# Substitutions in a minibinder against a tail tube GTA-gp10-like protein

Target, a tail tube GTA-gp10-like protein from Sphingomonadaceae (possibly one domain of it): MANKLKGEVAFNACGSNFTLVMDFNALCEIDTDLGISIDEIGAKLAGSAPTIRSVFRIGLAAKHGAMTDLEAGRLIGDIGPTKAAELLAEALQASFPEVAKPGADPRAAPGKPAPKKPRGTTGRP

Starting binder, 63 residues in three helices: SSAPQRRFIRALGSGKASPQEVQIAMLEAMVENYERAVRETGSPEAKRNLRRFRRLLRRARAA

Modelled complex:
């Protein structure tokens, strides 16, 4: 059974393998812990090393458990702040698409649905 | 790996983009993701989110 809320990005740092997870729980933690909502995350991350570090920490907790900002900072120091920011962006954008539900309208395709039933002389309701 | 997704990754990773630029790039990527979700599922939730993020994108561009 696939639980497809994805936001997982793998990387190596300090000789170990890590997985950054930006799932729904991580997004909730960013809001409750940092006070940053989804509609401002991009602006708050921009050029802010402390914010990048704290969001990186939150994204590591799902696979690696509770972590301090200093521990996350050590990993960022090893891979570089540019790579850390790129990993965060990759994970964040992957977390937003919702998995399709089975109840979707099968005739919703944009190029197809013109019902062309003529109304003629008998087209009345 | 769409163009808006790649632009967001580059904007945040560069460290040189302004808060407005990174926010716009993120919102463009999100709008594209929800446009795809609406096309594939027709979900009312996806449609509501698409309208929300389109509004946010317009506001970010106007600031």
């Amino acid at each position: 059974m696939a639980n497809k809320l994805k936001g997982e990005v793998a990387f190596n740092a300090c000789g170990s393998n890590f997985t950054l997870v930006m799932d729904f729980n991580a997004l909730c933690e960013i809001d409750t812990d940092l006070g940053i909502s989804i509609d401002e995350i991009g602006a708050k991350l921009a050029g802010s090393a402390p914010t990048i570090r704290s969001v990186f920490r939150i994204g590591l907790a799902a696979k690696h458990g509770a972590m301090t900002d200093l521990e996350a900072g050590r990993l960022i120091g090893d891979i570089g702040p540019t790579k850390a920011a790129e990993l965060l962006a990759e994970a964040l954008q992957a977390s937003f698409p919702e998995v399709a539900k089975p109840g979707a309208d099968p005739r919703a395709a944009p190029g197809k649905p013109a019902p062309k039933k003529p109304r003629g002389t008998t087209g009345r309701p | 790996s769409s163009a808006p997704q790649r632009r967001f990754i580059r904007a945040l990773g560069s460290g040189k983009a302004s808060p407005q630029e990174v926010q716009i790039a993120m919102l463009e990527a999100m709008v594209e993701n929800y446009e795809r979700a609406v096309r594939e599922t027709g979900s009312p939730e996806a449609k509501r989110n698409l309208r929300r993020f389109r509004r946010l994108l317009r506001r970010a561009r106007a600031a």

The site had two parts. Binder helix 1 lay along the target helix running from Thr82 to Gln93. Binder helix 2 reached from the target's Asp39–Ala46 segment to its loop at Phe96 and Pro97, with helix 3 also touching Asp39.

None of these binders was made or assayed, so all structures and outcomes are predictions. Each round placed substitutions in the parent sequence, meaning the best binder up to that point.

Round 1. Gln5→Pro + Phe8→Ile was a large predicted setback. In the parent, Gln5 lay against target Gln93, and Phe8 covered target Ala89 and Leu92. The variant could not be placed reliably on the target. Proline can disrupt a helix and isoleucine has less reach than phenylalanine, so either could have been responsible.

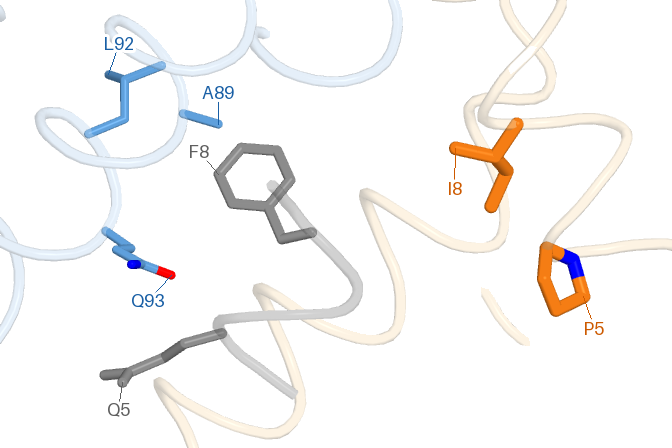
Gln5→Pro + Phe8→Ile on the parent's pose near Ala89, Leu92 and Gln93, with old side chains gray, new ones orange and target residues blue. Each close-up shows one of several predicted models, with close polar atoms joined by dashes; the text follows the consensus of the predictions, so the two can differ.

Round 2. Given Gln23→Ile, the variant was expected to bind far less well than the parent. Gln23 had hydrogen-bonded to the target backbone at Asp39, Gly42 and Ala43. Isoleucine has no polar side-chain atoms to make such bonds, which probably explains why no dependable binding mode emerged.

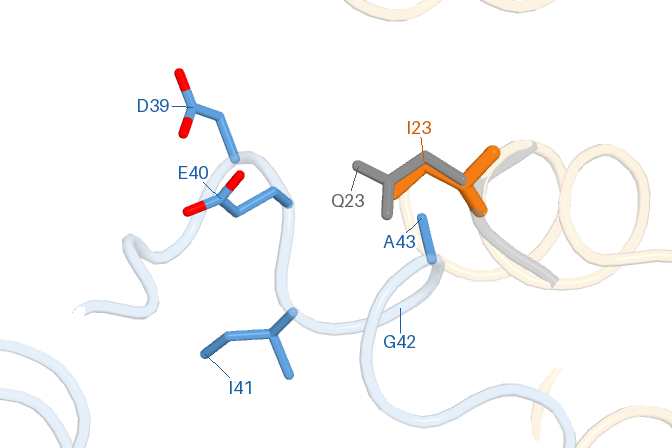
Gln23→Ile on the parent's pose, beside target Asp39 through Ala43.

Round 3. With Met26→Ala + Asn33→Leu, predicted binding deteriorated sharply. Met26 had covered target Ile41 and Gly42, while Asn33 bonded to the backbone of target Gln93. The variant's placement was uncertain, plausibly because helix 2 gave up both hydrophobic bulk and a polar anchor.

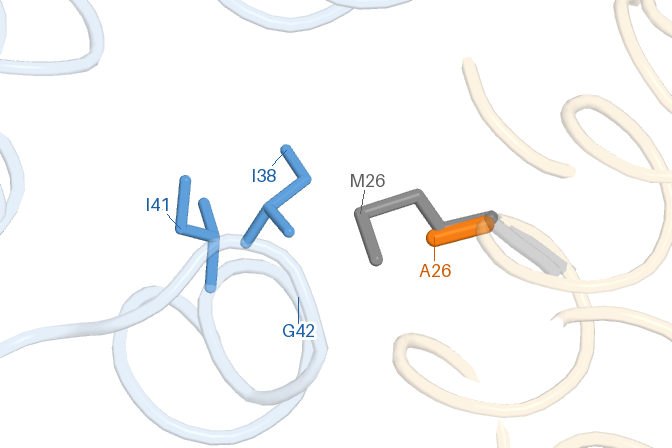
Met26→Ala on the parent's pose, near target Ile38, Ile41 and Gly42.

Round 4. Ile9→Gln + Pro19→Val amounted to a major computed setback. Ile9 had nestled among target Glu86, Ala89, Glu90 and Gln93, and Pro19 had rested on target Ala43 and Ala46. No credible complex was obtained. Glutamine may have suited the packing role poorly, but the valine's effect could not be separated.

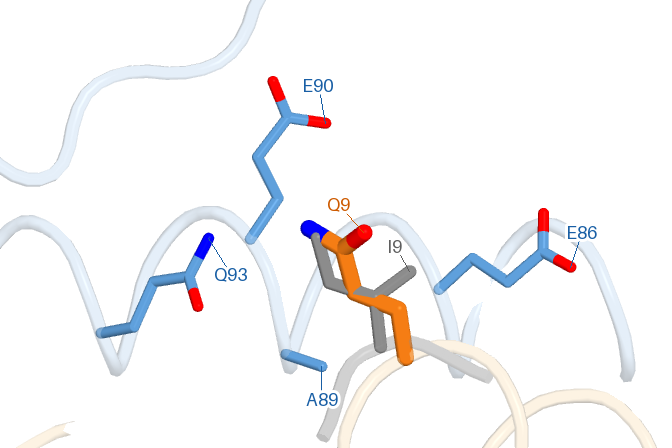
Ile9→Gln on the parent's pose, among target Glu86, Ala89, Glu90 and Gln93.

Round 5. Given Thr41→Arg + Leu56→Arg, binding was expected to fall well short of the parent's. Thr41 had touched target Ala100, and Leu56 target Asp39. Although arginine might seem a natural partner for that aspartate, the variant found no convincing position, and the old contacts did not reveal why.

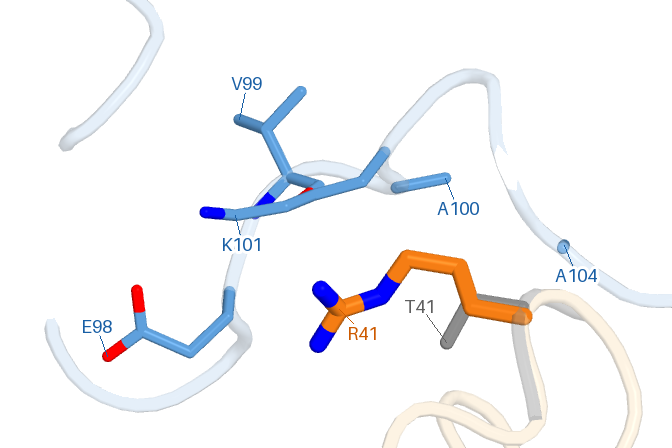
Thr41→Arg on the parent's pose, near target Glu98, Ala100 and Lys101.

Round 6. With Met30→Phe, predicted binding improved greatly. Methionine had met only target Phe96, whereas the ring also reached target Ile38 and Gln93. The binder's Asn33 gained a backbone bond to Phe96, and its Phe53 now leaned on that residue too. The broad, rigid ring probably filled the space between the two parts of the site more completely. This variant became the parent sequence.

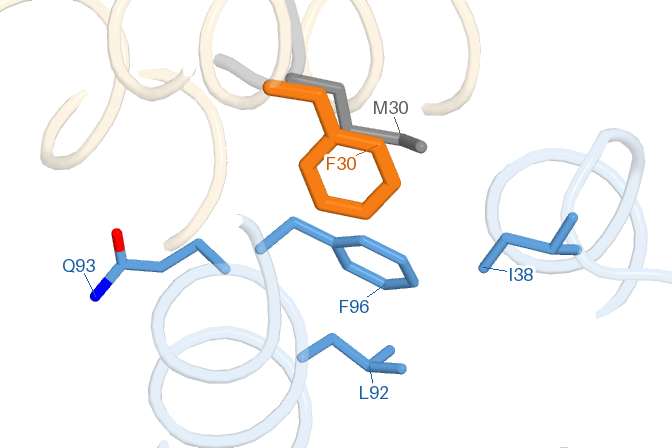
Met30→Phe with target Ile38, Leu92, Gln93 and Phe96.

Round 7. Asn33→Ala + Thr41→Met was a severe predicted setback. Asn33 had bonded to the target backbone at Gln93 and Phe96 and to the Gln93 side chain; alanine merely touched target Pro97. Binder Phe30 also left target Ile38. Thr41 had only grazed the target and methionine made no lasting contact, so the missing hydrogen bonds were the likelier cause.

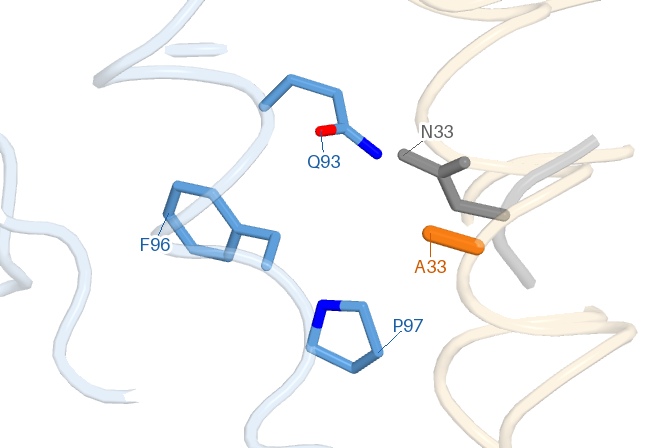
Asn33→Ala with target Gln93, Phe96 and Pro97.

Round 8. Given Leu12→Ser, the variant was expected to trail the parent badly. Leu12, on helix 1, had bridged target Leu45, Ala85 and Ala89. Small, polar serine presumably fitted this hydrophobic patch poorly, and the binder's position became uncertain.

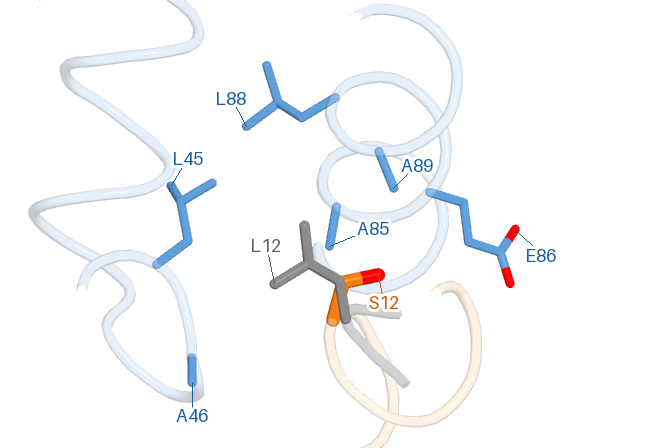
Leu12→Ser on the parent's pose, facing target Leu45, Ala85 and Ala89.

Round 9. With Gln5→Gly + Leu12→Val, modelled binding weakened greatly. Glycine lacked Gln5's hydrogen bond to target Gln93. Valine kept target Ala85 and Ala89 but no longer reached Leu45. Binder Gly13 and Asn33 also lost bonds to target Thr82 and Phe96, respectively, suggesting that the shorter side chains together loosened the interface.

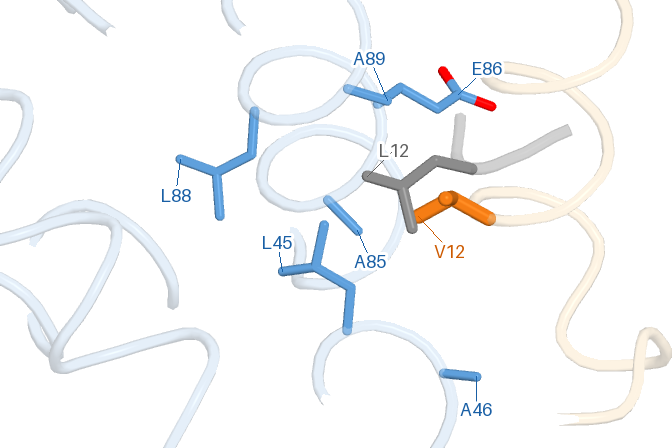
Leu12→Val facing target Leu45, Ala85 and Ala89.

Round 10. Pro19→Lys + Asn33→Gln came out as a large computed setback. Lysine preserved proline's contacts with target Ala43 and Ala46. Glutamine still bonded to target Gln93, but without asparagine's bonds to the backbone. Its extra methylene probably misplaced the amide, although lysine may have contributed to the decline.

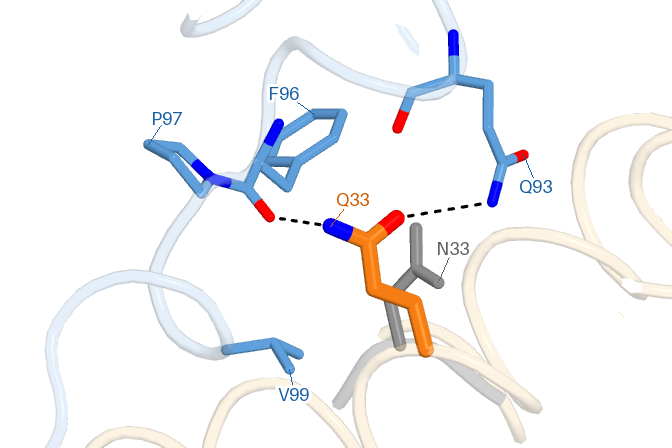
Asn33→Gln with target Gln93, Phe96 and Pro97.

Round 11. Given Leu12→Phe + Phe30→Met, binding was expected to fall far below the parent's. No trustworthy arrangement was found. The reversion to methionine surrendered the ring favored in round 6, while phenylalanine may have been too bulky for leucine's place between target Leu45, Ala85 and Ala89.

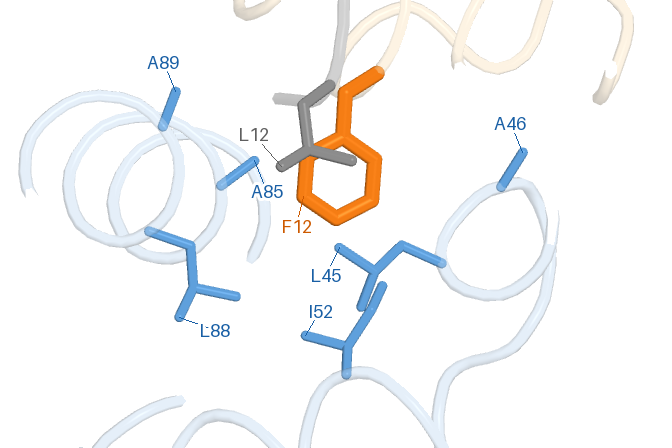
Leu12→Phe near target Leu45, Ala85 and Ala89.

Round 12. With Phe30→Pro + Arg52→Met, predicted binding deteriorated. Proline retained only target Phe96 of the ring's partners, and binder Gln5 and Asn33 lost hydrogen bonds. On helix 3, Arg52 had just brushed target Ile38, whereas methionine met target Ala100. New contacts, including a salt bridge from binder Arg59 to target Asp39, may have offset some of the loss.

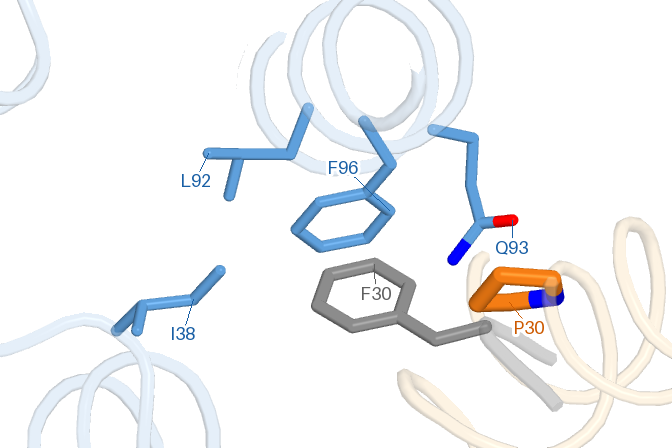
Phe30→Pro with target Ile38, Leu92, Gln93 and Phe96.

Round 13. Gln23→Tyr + Phe53→Leu was a substantial predicted setback. The complex could not be modelled with confidence. Like isoleucine earlier, tyrosine was unlikely to reproduce glutamine's bonds to the target backbone. Leucine also removed the helix 3 ring that had rested on target Phe96, so both substitutions may have mattered.

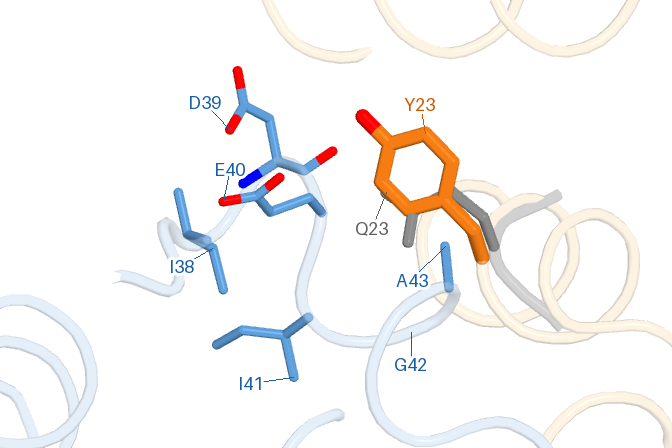
Gln23→Tyr on the parent's pose, beside target Ile38 through Ala43.

Round 14. Given Ala17→Glu, the variant was expected to bind much more weakly than the parent. This loop alanine had only skimmed target Ala46, and glutamate made no stable contact. Farther away, binder Ala37 left target Pro97 and binder Phe53 left target Phe96. The local contacts did not explain so large an effect.

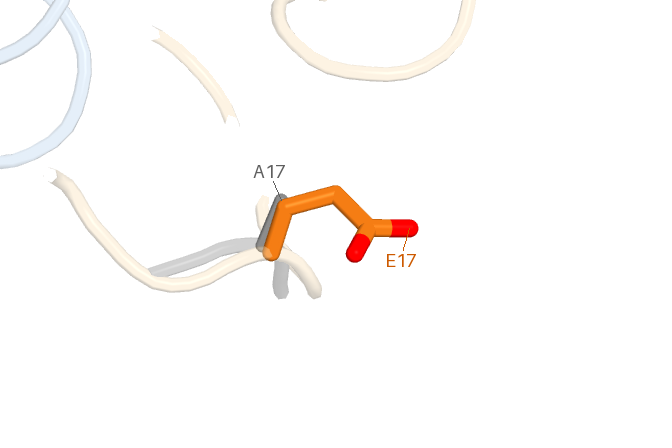
Ala17→Glu with the old binder laid onto the new pose, and no target residue close enough to draw.

Round 15. With Tyr34→Thr, computed binding declined. The tyrosine on helix 2 had lain against target Phe96 and Pro97, and threonine held neither. Binder Asn33 also lost its bond to the Phe96 backbone, so the large ring may have helped hold this target loop in position.

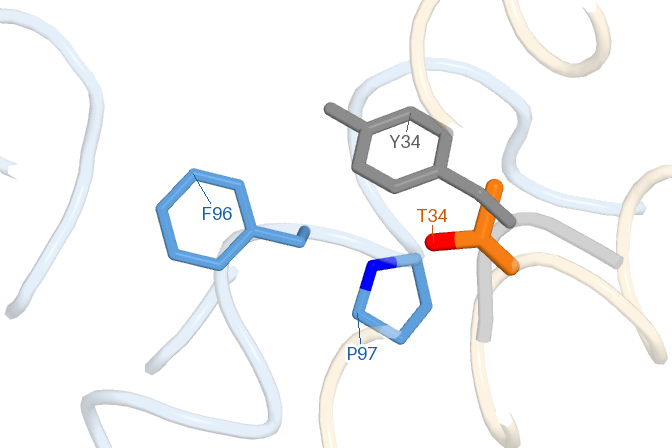
Tyr34→Thr near target Phe96 and Pro97.

Round 16. Ser2→Thr + Asn49→Gly was a predicted improvement. Neither position, one near the N-terminus and one in helix 3, touched the target consistently before or after. The only change was the loss of binder Ala37's contact with target Pro97, leaving the gain unexplained. Both substitutions passed into the parent sequence.

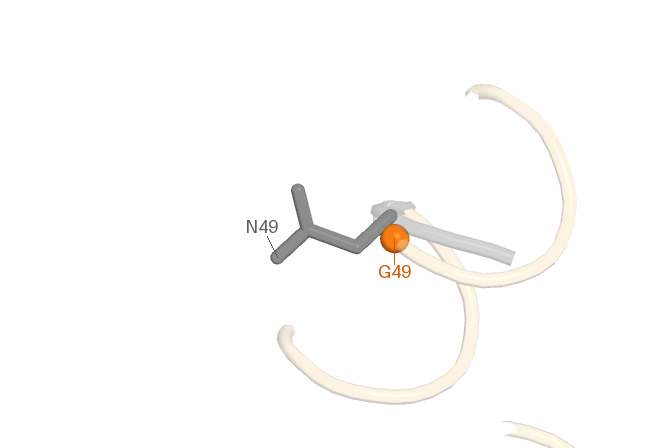
Asn49→Gly, with no target residue close enough to draw.

Round 17. Given Phe30→Leu + Ala37→Met, the variant was expected to fall far short of the parent. Leucine kept target Gln93 and Phe96 but lost Ile38 and Leu92, while methionine, like alanine, scarcely reached target Pro97. The binder shifted, and its Gln5 and Asn33 each lost a hydrogen bond. Leucine was probably too small to stand in for the ring, though it was not tried alone.

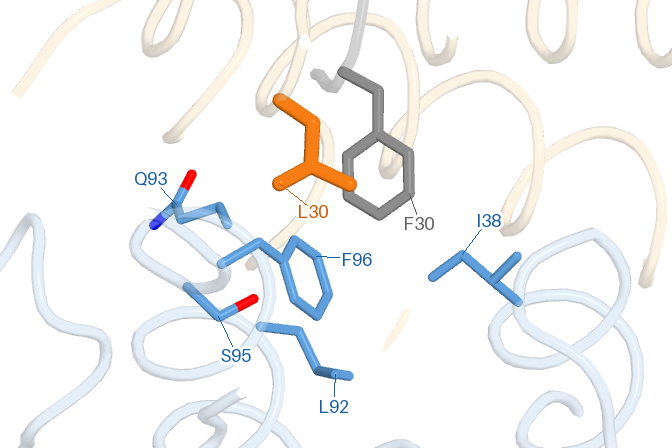
Phe30→Leu with target Ile38, Leu92, Gln93 and Phe96.

The best design came from round 16 and carried Ser2→Thr + Met30→Phe + Asn49→Gly. It had a confidently modelled interface and was predicted to bind far better than the starting binder.

Final sequence: STAPQRRFIRALGSGKASPQEVQIAMLEAFVENYERAVRETGSPEAKRGLRRFRRLLRRARAA

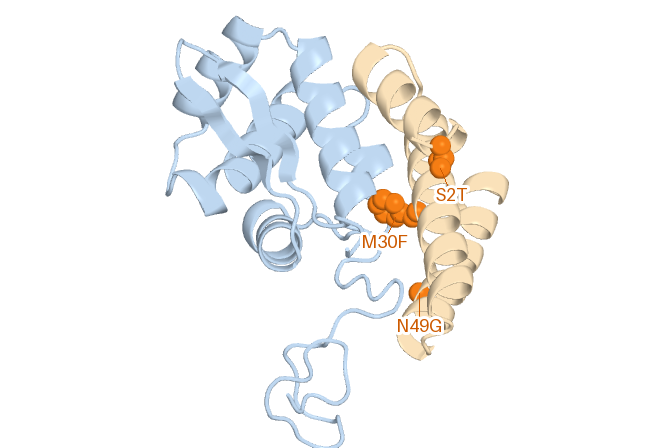
The final complex, with the target pale blue, the binder pale orange and side chains that differ from the start as orange spheres.

Against this target, the predictions favored an aromatic ring at binder position 30, spanning target Ile38, Leu92, Gln93 and Phe96, with Tyr34 alongside. They also favored glutamine at binder position 23, bonding to the target backbone, and leucine at 12, bridging target Leu45 and two alanines. Evidence from paired substitutions was less direct, but supported the short amide of binder Asn33, the hydrogen bond from Gln5, and nonpolar packing by Phe8, Ile9, Met26 and Phe53.

The predictions argued against shrinking the side chains at binder positions 12, 30 and 34, replacing the amides at 23 and 33, or placing glutamate at 17. Variants with proline at 5 or 30, or arginines at 41 and 56, also fared worse, though none of those substitutions was tried alone.